Tuning an antibody Fv against the copper chaperone CopZ

The starting design is an antibody Fv that lies across the helices and neighboring loops of CopZ, a copper chaperone from Clostridia.

Target: MANCCGGNNLENITLKVEGMACEHCKKAIEKELNNLDGVDKAEVELSKGQVDVSFNPDRVTKEDLVNAITEAGYQVR

Starting design: VH: QVQLQESGPGLVKPSETLSVTCTVSGGPVLQYRVTLGWIRQPPGKGLEWIGSINHYEITFYNPSLKSRVTISVDTSKNQFSLKLSSVTAADTAVYYCARHRHGHRLKGSSKDPSLKEHWGQGTLVTVSS VL: DIQMTQSPSTLSASVGDSVTITCRASQSILSALAWYQQKPGKAPKLLIYKASTLQSGVPSRFSGSGSGTEFTLTISSLQPDDFATYYCQQKLDIPRTFGQGTKLEIK

Binder residues are marked HC (heavy chain) or LC (light chain), and unmarked residues belong to the target. Numbering runs sequentially along each chain.

The first two HC loops meet the target around H24 to N35 and E71 to Y74, while the third reaches L36, D37 and N67. The LC covers E63 to R77. All structures here are predictions, and each outcome comes from comparing computed interfaces, with nothing measured.

The first mutant is LC L92P, at a leucine that only grazes the target around V66 and V76. It ranks about level with the start, which remains the baseline. The backbone gains a hydrogen bond to V76, but HC H104 shifts its contacts, and no net benefit emerges.

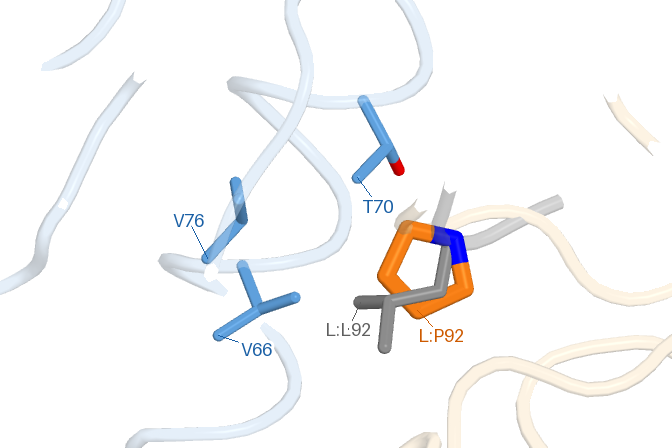
LC L92P near V66, T70 and V76, with the old side chain gray, the new one orange and target residues blue. Only one of the repeated predictions is pictured each time, with dashes for its possible hydrogen bonds; some don't hold up in repeat predictions, and the text doesn't count them.

Next come HC Y56W and HC H104M. The tyrosine lies against A28, K31 and E32, hydrogen bonding to E32 and, through its backbone, H24. The histidine touches L36 and A68 and bonds to N67. This pair ranks lower. Both replacements keep some packing but lose the hydrogen bonds, so either could be responsible.

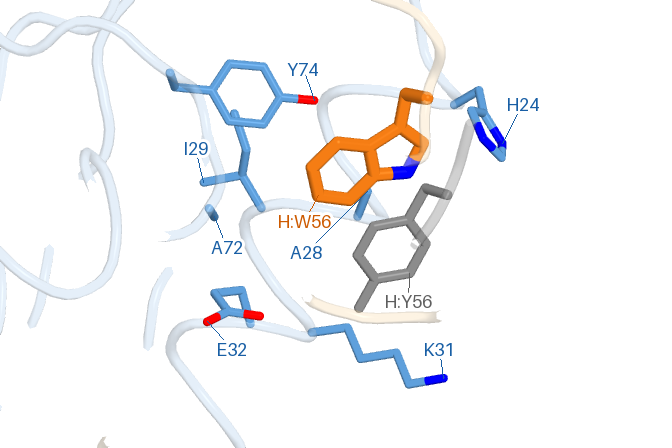
HC Y56W near H24, A28, K31 and E32.

HC Q31T and LC A32F change residues with no stable hold on the target. The mutant ranks higher and becomes the baseline. HC T31 still makes no lasting contact, while LC F32 rests against E63, V66 and N67, taking over from LC L30 and LC K50. The ring probably covers helix surface that alanine cannot reach, though neither substitution is tested alone.

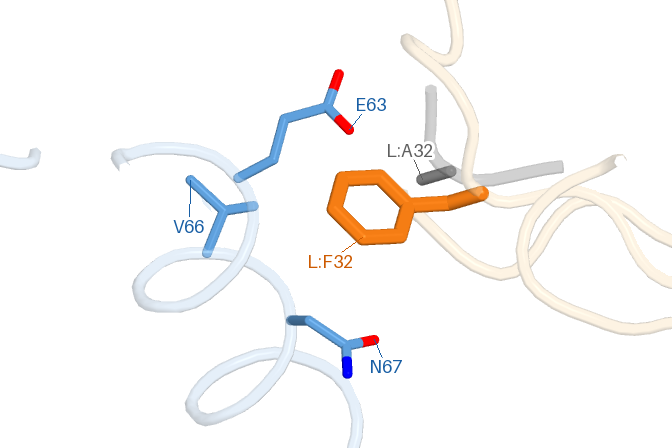
LC A32F beside E63, V66 and N67.

HC H104N and LC D93L replace the histidine lying against L36, N67 and A68 and an aspartate hydrogen bonded to Q75. Together they rank higher, and both are carried forward. The asparagine makes a bond to N67 that the histidine lacks in the preceding baseline, and the leucine leans on Q75. Either may help, even as HC R33 loses its salt bridge to E32.

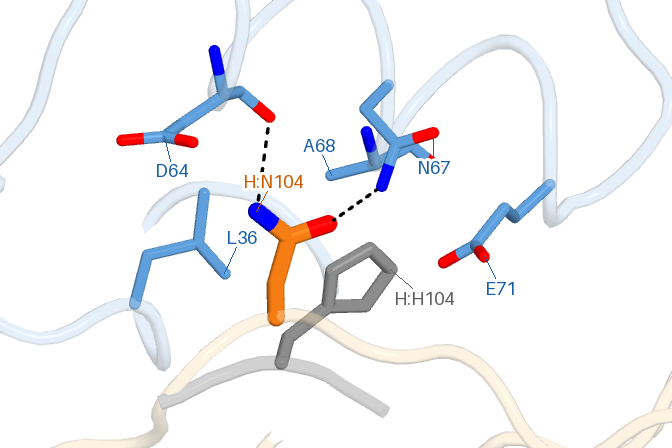
HC H104N among L36, N67 and A68.

LC K91N and LC R96M alter a lysine that brushes T70 and an arginine that hydrogen bonds to the backbone of T70, G73 and Y74. The result ranks far lower. The binder can no longer be placed reliably, so there are no new contacts to interpret. Losing the arginine's bonds is a plausible cause.

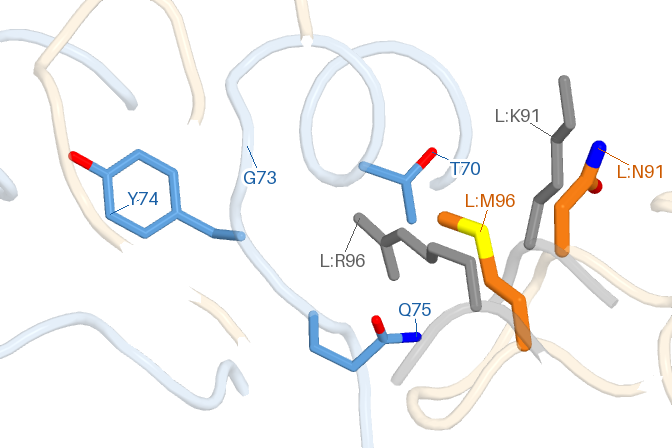
LC R96M and LC K91N with T70, G73, Y74 and Q75.

HC Y56K and HC H100R change the tyrosine spanning H24 to E32 and a histidine with no consistent contact in this baseline. They rank lower. The lysine touches only H24, and the arginine finds no partner. A flexible chain probably covers this helix less well than a broad ring.

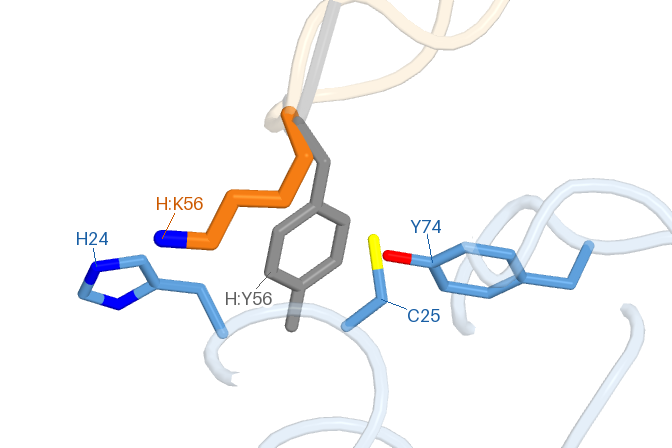
HC Y56K near H24, C25 and Y74, with the old binder laid onto the new pose.

LC I94T swaps an isoleucine that rests on Q75 and bonds to it through the backbone. This mutant ranks lower. Threonine keeps those contacts, but LC R96 loses its bond to Y74, suggesting that the larger, nonpolar side chain helps position the arginine.

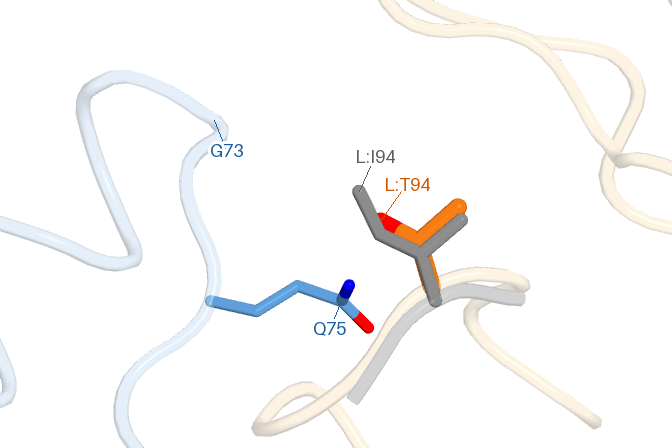
LC I94T beside G73 and Q75.

HC T35I and LC F32Y modify a threonine bonded to the E71 backbone and the ring covering E63, V66 and N67. The combination ranks far lower. Isoleucine touches E71 and A72 but has no hydroxyl for the bond, while tyrosine adds bonds to the backbone of E63 and N67. The cost could lie in the hydroxyl removed or the one added.

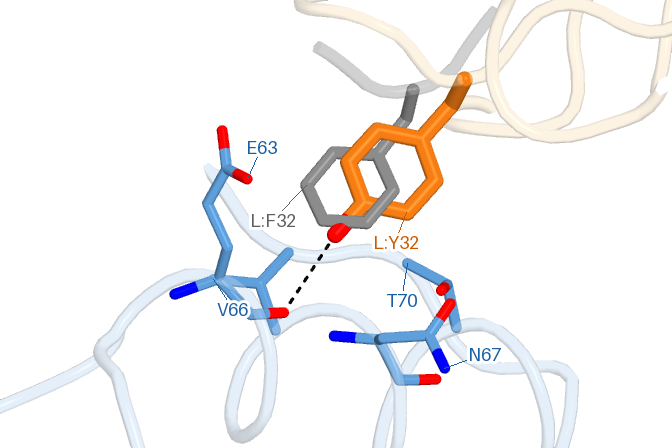
LC F32Y with E63, V66, N67 and T70.

HC H100R now appears alone, again replacing the unengaged histidine. It ranks higher and joins the baseline. The arginine forms a salt bridge with E71, probably helped by its length and positive charge. That points to HC Y56K as the liability in the earlier pairing.

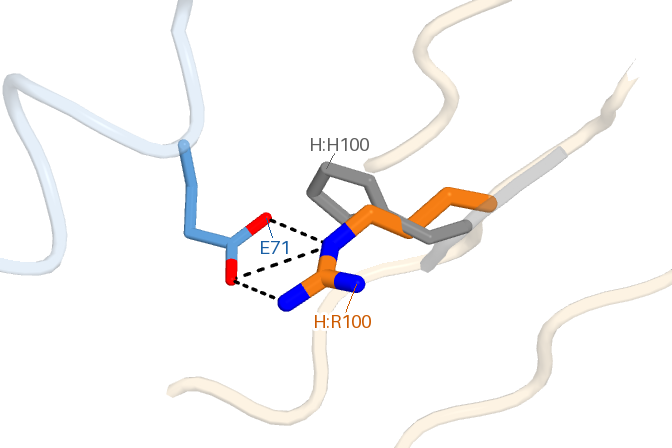
HC H100R beside E71.

HC N104H and LC R96V replace the asparagine at L36 and N67 and the arginine holding the target's backbone. This mutant ranks far lower. Histidine preserves the asparagine's contacts, whereas valine has no steady contact at all, making the missing arginine the likelier cause.

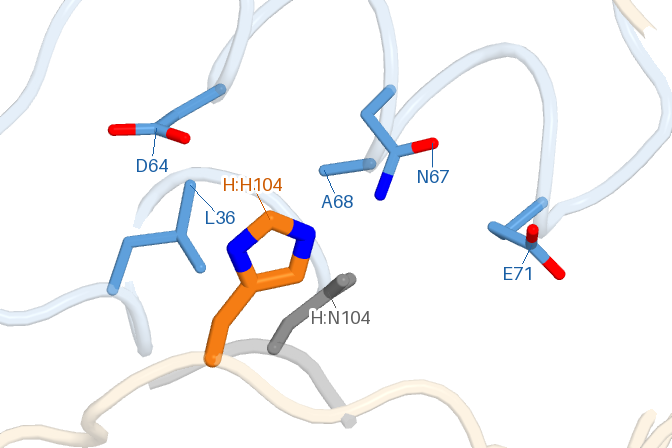
HC N104H near L36, N67 and A68.

HC N54L and LC F32N exchange an asparagine bonded to the A72 backbone and the phenylalanine over E63, V66 and N67. The pair ranks far below the baseline. Leucine settles against G73 and Y74 without that bond, and nearby HC hydrogen bonds also disappear. LC N32 bonds to N67 and T70 but gives up the ring's packing. Both losses may matter.

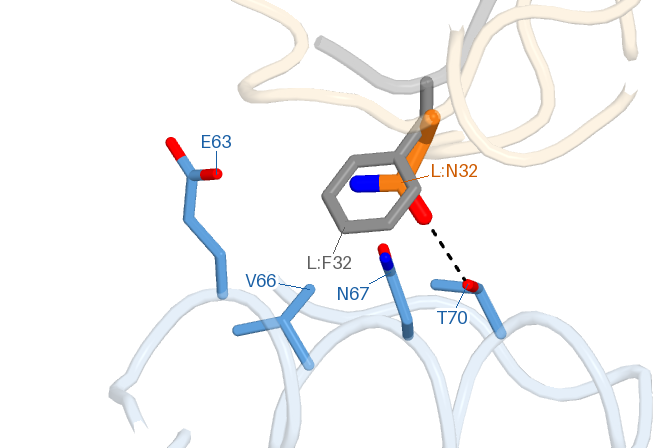
LC F32N with E63, V66, N67 and T70.

LC I94L revisits the isoleucine on Q75. The ranking is essentially unchanged, and the baseline stays. Leucine keeps the same contacts and leaves LC R96 undisturbed, consistent with a preference for nonpolar bulk here.

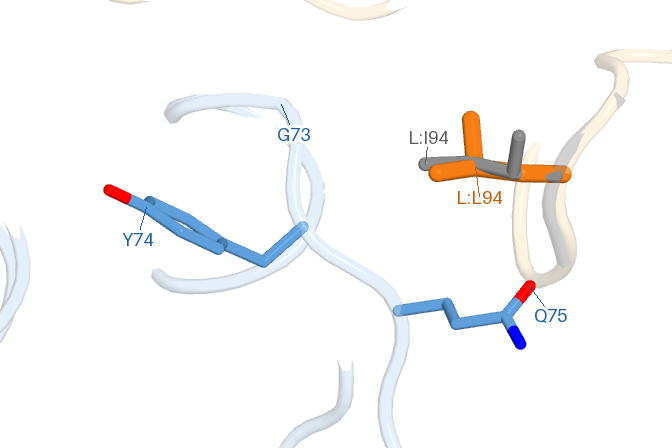
LC I94L near G73, Y74 and Q75.

LC L93Q changes the neighboring leucine, which also touches Q75. It ranks about the same and is not kept. Glutamine lies against Q75 too, so this contact seems indifferent to polarity.

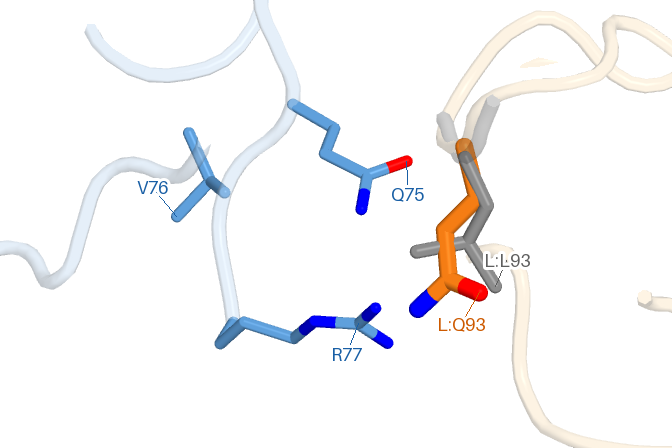
LC L93Q beside Q75, V76 and R77.

HC F60I replaces a ring that covers A72, G73 and Y74. The mutant ranks lower. Isoleucine reaches only G73, while HC T35 loses its bond to E71 and LC R96 its bonds to T70 and G73. The ring may seat this turn of the target for its polar neighbors.

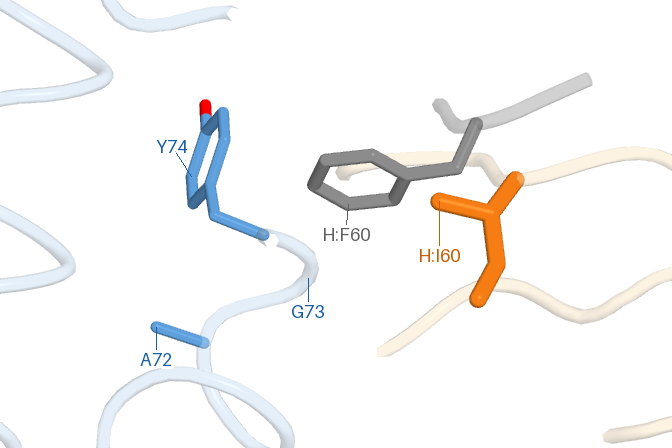
HC F60I with A72, G73 and Y74.

HC Y32H and HC F60T alter a tyrosine hydrogen bonded to E32 and N35, along with that same ring. Together they rank lower. Histidine loses hold of the target, threonine only skims G73, and the same HC T35 and LC R96 bonds vanish. This fits a supporting role for the ring, though the tyrosine's loss may contribute.

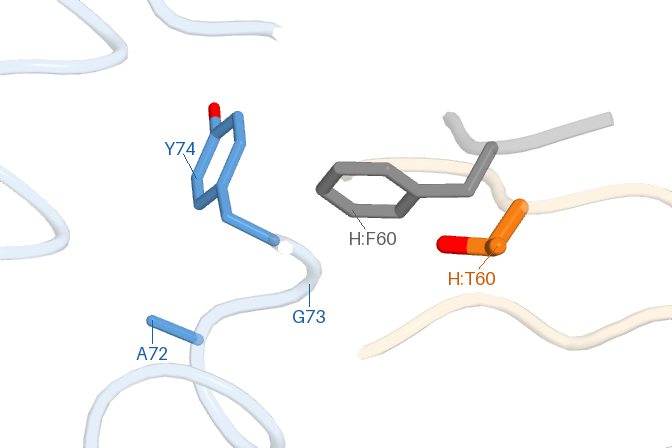
HC F60T with A72, G73 and Y74.

LC R96Y changes only the arginine bonded to T70, G73 and Y74. It ranks far lower. Tyrosine makes just glancing contact with them, and HC F60 slips off A72. Arginine can donate hydrogen bonds to several backbone carbonyls at a helix end, which probably explains why tyrosine, valine and methionine all appear to be poor replacements.

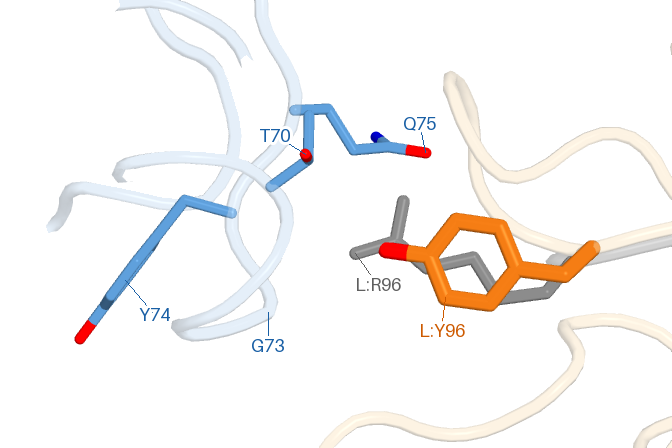
LC R96Y near T70, G73, Y74 and Q75.

HC N104M and LC L93S replace the asparagine at L36 and N67 and the leucine on Q75. The mutant roughly ties with the baseline, which stands. Methionine trades the N67 bond for wider packing across L36, N67, A68 and E71, perhaps an even exchange, and serine still touches Q75.

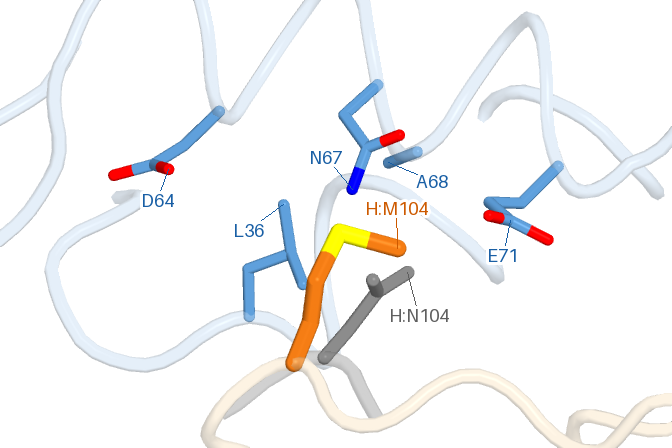
HC N104M among L36, N67, A68 and E71.

The best design overall carries HC Q31T, HC H100R, HC H104N, LC A32F and LC D93L. It ranks far higher than the start, and its interface is predicted with confidence.

Final design: VH: QVQLQESGPGLVKPSETLSVTCTVSGGPVLTYRVTLGWIRQPPGKGLEWIGSINHYEITFYNPSLKSRVTISVDTSKNQFSLKLSSVTAADTAVYYCARRRHGNRLKGSSKDPSLKEHWGQGTLVTVSS VL: DIQMTQSPSTLSASVGDSVTITCRASQSILSFLAWYQQKPGKAPKLLIYKASTLQSGVPSRFSGSGSGTEFTLTISSLQPDDFATYYCQQKLLIPRTFGQGTKLEIK

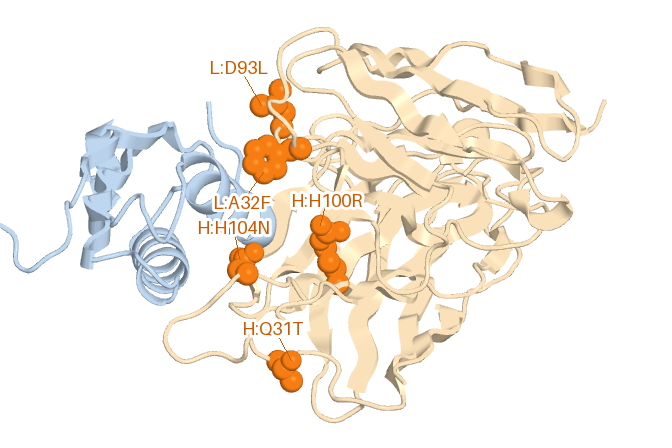
The final complex, with the target pale blue, the binder pale orange and side chains that differ from the start as orange spheres.

The predictions favor a binder that holds the target's backbone from T70 to Y74. Arginine at LC 96 is the clearest requirement, supported by phenylalanine at HC 60 and isoleucine or leucine at LC 94. Arginine at HC 100 suits the acidic E71, and tyrosine at HC 56 suits the helix from H24 to E32. Paired substitutions suggest, less firmly, keeping phenylalanine at LC 32, tyrosine at HC 32 and small hydrogen bonding side chains at HC 35 and HC 54. HC R105 to HC K107 hold the stretch around N35 and D37, but are never varied.

LC 93 and HC 104 appear to leave room for different chemistry. Elsewhere, the predictions argue against shrinking the interface's aromatic rings or replacing side chains that bond to the target's backbone with nonpolar ones.